# Reshaping a nanobody against a dehydratase domain

The nanobody covered a largely hydrophobic surface where helices, strands and loops meet on its target, a polyketide synthase dehydratase domain-containing protein from Alistipes.

Target sequence: MLRNELYTLEQLGGGPAEGAARCFRVRLNAAHPLFAGHFPGQPVLPGVCTLDMVREALSEAVGRPCRFTAVRDCKFTAPVDPRLTQQLEISLRADAGRIDATVTDRERTVLKLKASYTDLHV

Starting nanobody: EVQVVESGGGLVQPGGSLRLSCAASGFPSGDGLMEYGWYRQAPGNQHERVAIIFPGGNTDYPDSVKGRFTISRDNAKNTGYLQMNSLKSEDTAVYYCAAASVSHRGEYYWGQGTQVTVSS

Nothing was measured in a laboratory: structures and outcomes alike were computed. Numbering is sequential along each chain.

At the outset, the binder's CDR loops lay against target Pro46, Val48, Leu51, Val71 and Phe76, while its framework met target Phe39. Each step altered the current lead, the best design up to that point.

## Step 1: Asp60→His + Val102→Phe

Asp60 in CDR2 had no lasting target contact, while Val102 in CDR3 rested on target Val48 and Leu51. With these changes, predicted binding improved, and both were carried forward. His60 reached target Pro79, and Phe102 met target Leu51, Asp52 and Phe68. Either ring may have helped by covering more surface.

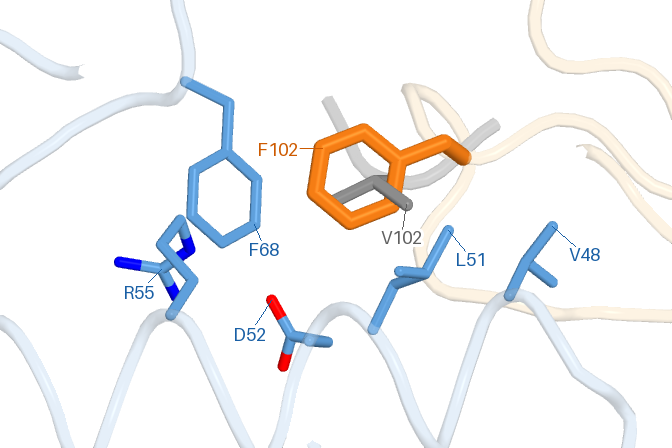
Val102→Phe, with the old side chain gray, the new one orange, and target Val48, Leu51, Asp52, Arg55 and Phe68 blue. Only one of the repeated predictions is pictured each time, with dashes for its possible hydrogen bonds; a bond that most other predictions lack is treated as absent in the text.

## Step 2: Gly56→Leu + Phe102→Arg

Gly56 in CDR2 grazed target Cys74, and Phe102 lay against target Leu51, Asp52 and Phe68. For this pair, predicted binding was far lower, so the current lead stayed. The variant could not be placed reliably, leaving a buried charge or a crowded loop as conjectures.

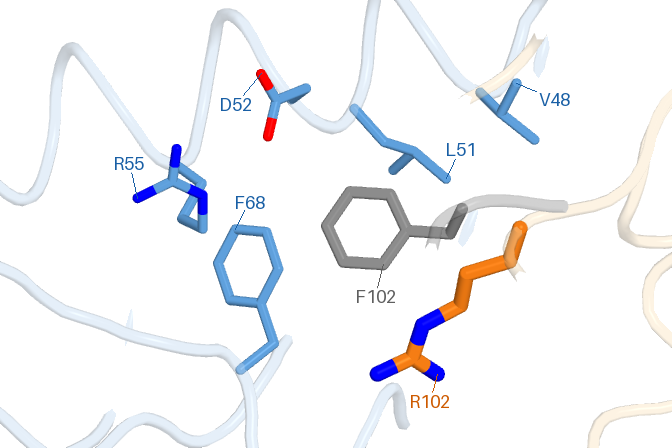
Phe102→Arg with target Leu51, Asp52 and Phe68.

## Step 3: His60→Ala + Tyr108→Asn

His60 touched target Pro79, and Tyr108 in CDR3 touched target Pro46. Carrying both changes, the binder was predicted to bind much worse than the current lead and was dropped. Ala60 lost contact, while Asn108 hydrogen-bonded to target His38 but left Pro46. Aromatic rings stack well on proline, so losing either pairing may have been costly.

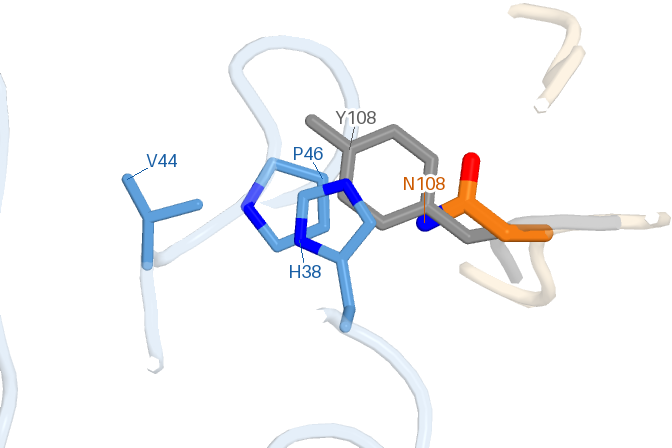
Tyr108→Asn with target His38, Val44 and Pro46.

## Step 4: Gly57→Asp + Ser103→Tyr

Neither Gly57 in CDR2 nor Ser103 in CDR3 consistently touched the target. The prediction read as a gain in affinity, and the variant became the current lead. Asp57 found no partner and Tyr103 only brushed target Phe68, so the contacts hardly explained the gain.

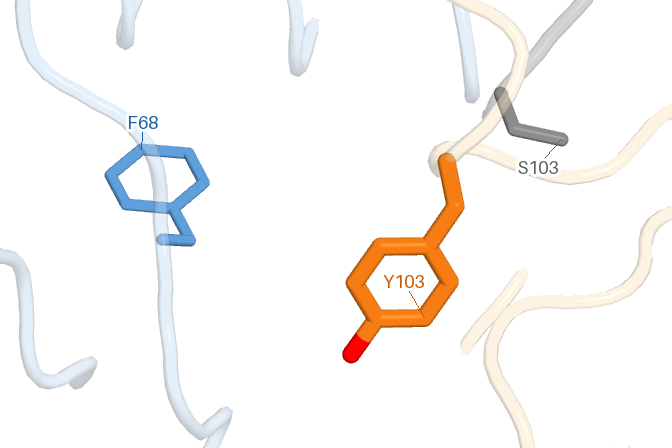
Ser103→Tyr with target Phe68.

## Step 5: Ile52→Asp + Phe102→Leu

Ile52 in CDR2 sat against target Phe39 and Val44, and Phe102 against target Leu51, Arg55 and Phe68. When these changes were introduced, predicted binding declined sharply, and neither was kept. Leu102 still occupied its patch, but Asp52 disengaged, and the framework lost hold of target Pro40. A carboxylate probably suited the nonpolar site poorly, although losing the ring at 102 may also have mattered.

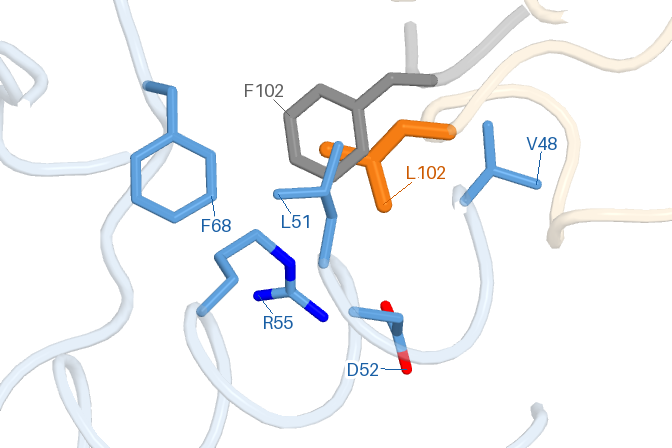
Phe102→Leu with target Val48, Leu51 and Phe68.

## Step 6: Pro55→Val + Ala100→Ile

Pro55 in CDR2 contacted target Leu51 and Phe76, and Ala100 in CDR3 contacted target Val48. Modelled in complex, the variant seemed no different as a binder, so the current lead stood. Val55 traded target Phe76 for Cys74, Ile100 added target Pro46, and the framework released target Pro40. Gains and losses plausibly cancelled.

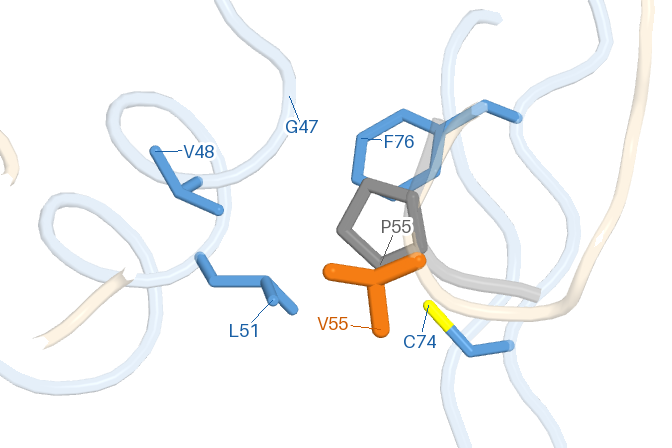
Pro55→Val with target Leu51, Cys74 and Phe76.

## Step 7: Pro28→Ala + Glu107→Arg

Pro28 in CDR1 and Glu107 in CDR3 both lacked stable target contacts. With these changes, computed binding improved, and both joined the current lead. Neither new residue engaged the target, but binder Arg49 gained target Val44, and Phe102 gained target Val48 and Asp52. The benefit may have been indirect, through loop shape or overall charge.

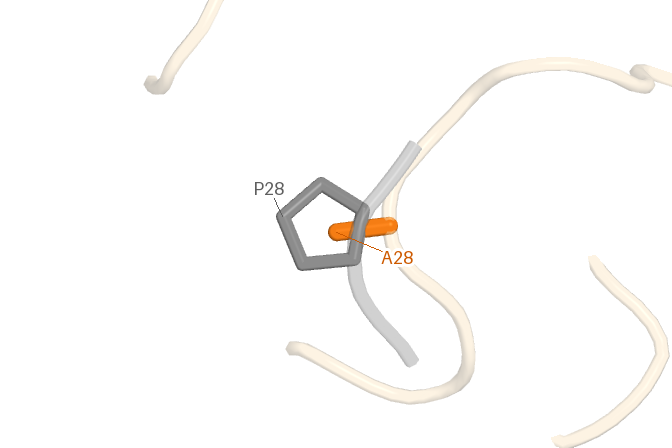
Pro28→Ala, with no target residue near enough to draw.

## Step 8: Asn58→Asp + Ser101→Gly

Asn58 in CDR2 lay along target Lys75 and Phe76, hydrogen-bonding to the latter's backbone, while Ser101 in CDR3 skimmed target Val48. For this pair, predicted binding was steady, and the current lead was retained. Both new residues reproduced the old contacts, which probably explained the tolerance.

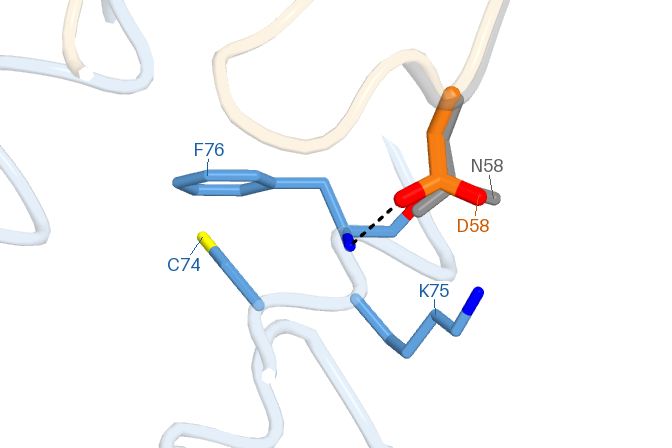
Asn58→Asp with target Cys74, Lys75 and Phe76.

## Step 9: Pro55→Met + Gly56→Asp

Pro55 rested on target Leu51 and Phe76, and Gly56 just reached target Cys74. Carrying these changes, the binder was expected to bind far worse and was set aside. Yet Met55 added target Val71 and Cys74, and Asp56 hydrogen-bonded to the backbone of target Phe76. The new contacts did not explain the loss; the loop may have depended on the special backbone geometry of proline or glycine, more likely glycine given step 6.

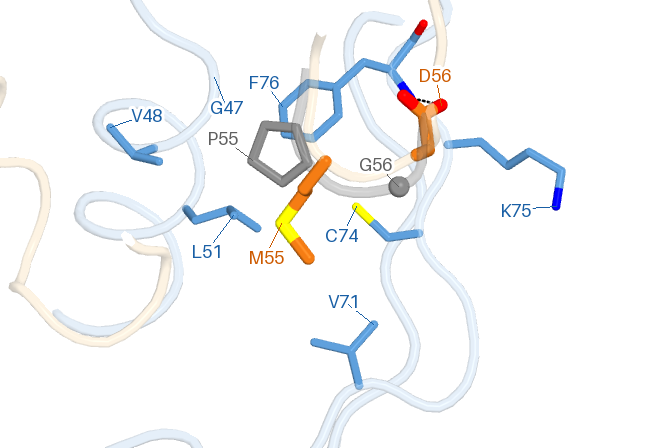
Pro55→Met + Gly56→Asp with target Leu51, Val71, Cys74 and Phe76.

## Step 10: Gly56→Leu + Gly106→Phe

Gly56 bordered target Cys74, while Gly106 in CDR3 lightly touched target Leu2, Leu34, Val48 and Cys49. The prediction pointed to a large loss in affinity, and the pair was discarded. Leu56 met target Val71 and Cys74, and Phe106 met target Leu2 and Asp52. Despite these contacts, bulk at either glycine may have strained its loop.

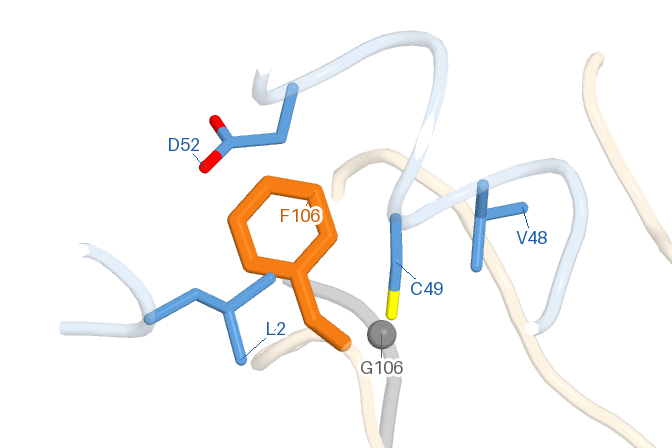
Gly106→Phe with target Leu2, Val48, Cys49 and Asp52.

## Step 11: Leu33→Glu + Phe102→Asp

Leu33 in CDR1 leaned on target Val71, and Phe102 spanned target Val48, Leu51, Asp52, Arg55 and Phe68. When both acids were introduced, modelled binding fell steeply, and the current lead remained. Glu33 lost contact, and Asp102 kept only target Val48. Charged groups are costly to strip of water, which probably disfavored them on this mostly nonpolar surface.

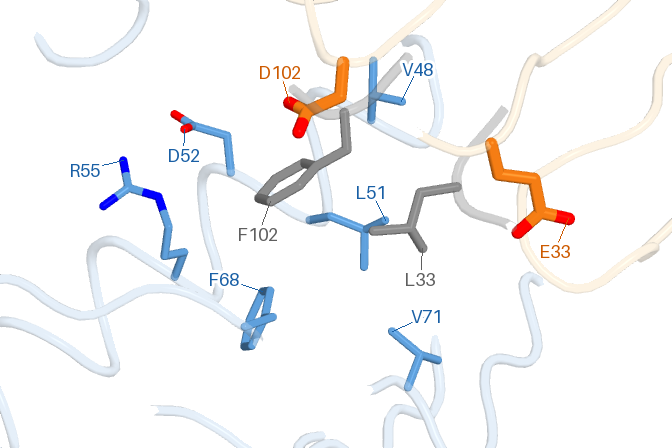
Leu33→Glu + Phe102→Asp with target Val48, Leu51, Phe68 and Val71.

## Step 12: Phe54→Gln + Arg105→Trp

Phe54 in CDR2 covered target Gly47 and Phe76, while Arg105 in CDR3 grazed target Met1 and Leu2. As modelled, the variant seemed a much weaker binder and was not kept. No reliable arrangement emerged, so contacts could not show whether the missing ring or the bulky tryptophan was responsible.

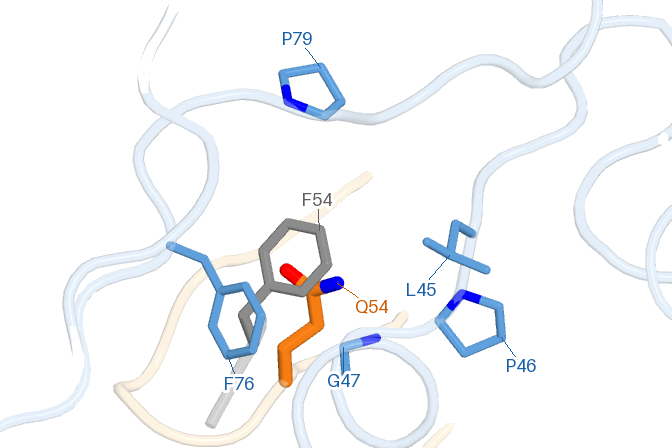
Phe54→Gln with target Gly47, Phe76 and Pro79.

## Step 13: Gly37→Arg + Tyr108→Arg

Binder Gly37 in CDR1 brushed target Phe39, while Tyr108 lay on target His38 and Pro46 and hydrogen-bonded to that histidine. With two arginines, predicted binding worsened greatly, and neither was adopted. Arg37 and Arg108 bonded to the backbones of target Val44 and Leu34, respectively, but the tyrosine's contacts vanished, and binder Arg49 and Ile52 left target Phe39. The long charged chains probably disturbed the packing around that residue.

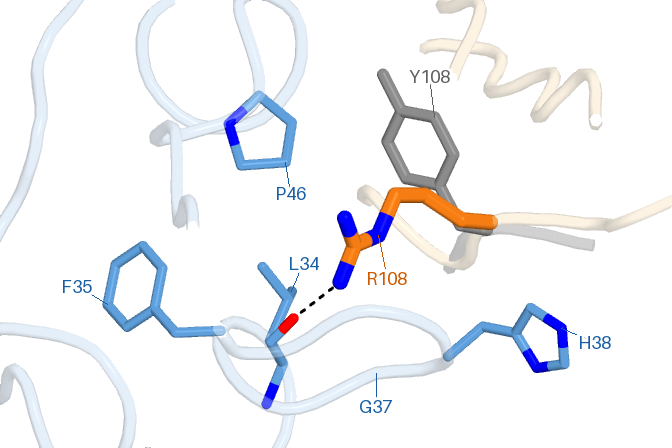
Tyr108→Arg with target Leu34, His38 and Pro46.

## Step 14: Leu33→Ile + Phe54→Tyr

Leu33 contacted target Val71, and Phe54 contacted target Gly47 and Phe76. For this pair, predicted binding was lower, leaving the current lead in place. Tyr54 kept both partners, but Ile33 made only glancing contacts, and the framework loosened around target Phe39, Pro40 and Val44. Altered branching or the added hydroxyl may have shifted a close fit.

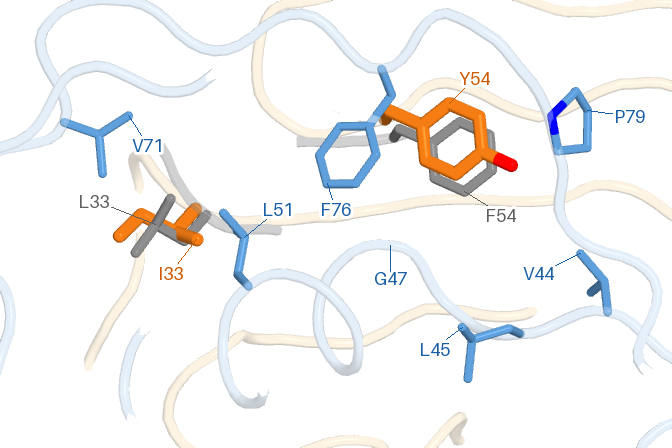
Leu33→Ile + Phe54→Tyr with target Gly47, Val71 and Phe76.

## Step 15: Phe54→Val + Pro55→Leu

Together, Phe54 and Pro55 covered target Gly47, Leu51 and Phe76. Carrying both changes, the binder was predicted to bind far worse and was rejected. Its position on the target was uncertain, but the result suggested that hydrophobicity alone could not replace the shape of these neighbors.

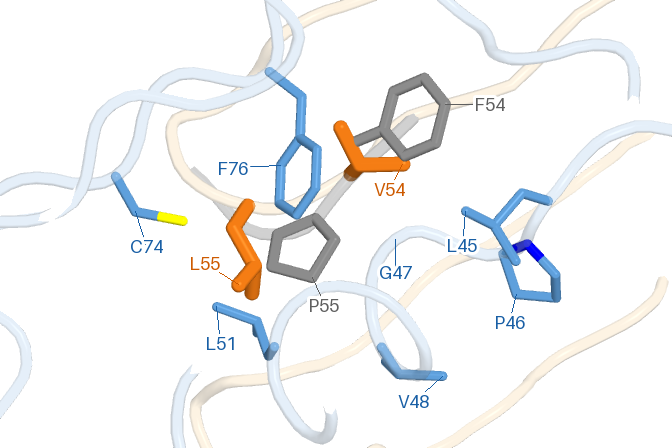
Phe54→Val + Pro55→Leu, laid onto the earlier design's pose, with target Gly47, Leu51 and Phe76.

## Step 16: Leu33→Val + Gly56→Phe

Leu33 sat on target Val71, and Gly56 skimmed target Cys74. The computed verdict was a large loss in affinity, so the current lead stayed. Val33 only grazed target Val48, while Phe56 met target Val71 and Cys74. Shorter reach at 33, a disturbed loop at 56, or both could have been responsible.

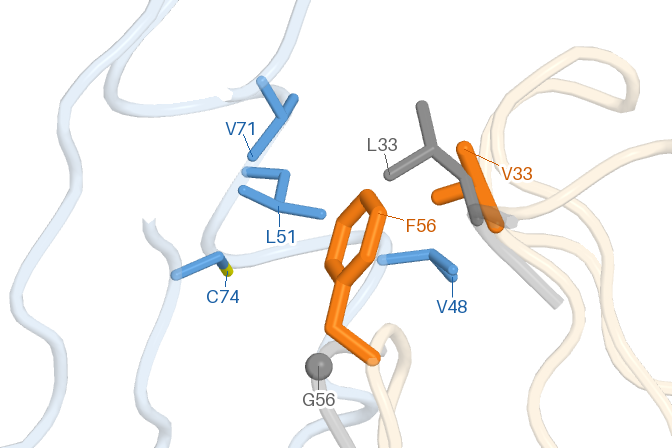
Leu33→Val + Gly56→Phe with target Val48, Val71 and Cys74.

## Step 17: Ala28→Pro + Leu33→Gly

Ala28 had no regular target partner, whereas Leu33 touched target Val71. When these changes were introduced, predicted binding declined sharply, and both were dropped. Pro28 remained unengaged, Gly33 scarcely reached target Val48, and framework contacts again loosened. Losing the leucine probably removed a support, although restoring proline may also have undone some of the gain from step 7.

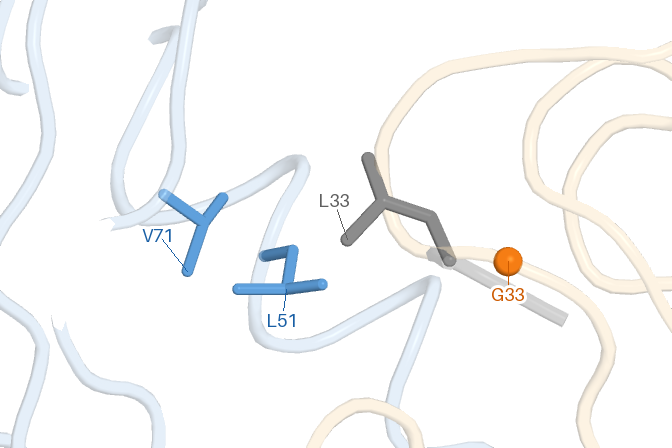
Leu33→Gly with target Leu51 and Val71.

## The final design

The overall best design came from step 7 and was predicted to bind far better than the start, with a confidently modelled interface. It carried Pro28→Ala + Gly57→Asp + Asp60→His + Val102→Phe + Ser103→Tyr + Glu107→Arg.

Final sequence: EVQVVESGGGLVQPGGSLRLSCAASGFASGDGLMEYGWYRQAPGNQHERVAIIFPGDNTHYPDSVKGRFTISRDNAKNTGYLQMNSLKSEDTAVYYCAAASFYHRGRYYWGQGTQVTVSS

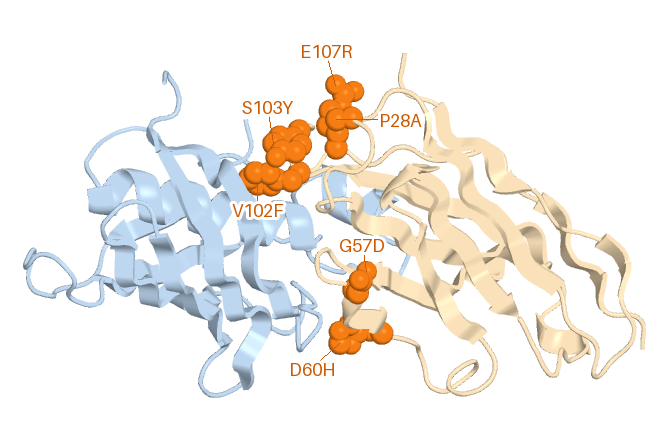
The final complex, with the target pale blue, the binder pale orange, and side chains that differ from the start as orange spheres.

## What the predictions favored

Because changes came in pairs, preferences at single positions remained inferences. The predictions favored aromatic rings on the target's nonpolar surface: binder Phe102 over target Val48, Leu51 and Phe68, Phe54 against target Gly47 and Phe76, Tyr108 on target His38 and Pro46, and His60 beside target Pro79. They also favored well-fitted aliphatic side chains, with binder Leu33 reaching target Val71 and Ile52 meeting target Phe39 and Val44. Framework residues Tyr39, His47, Arg49 and Trp110 gathered around target Phe39 and Pro40, while binder Glu35 and Asn58 supplied hydrogen bonds to the target's backbone.

In the binder's CDR2, the predictions favored glycine at 56 and a compact residue at 55, where valine appeared tolerable, as did aspartate at 58. They disfavored charges in place of the packing residues at 33, 52, 102 and 108, a shorter or differently branched side chain at 33, and added bulk at 56, even when it created new contacts.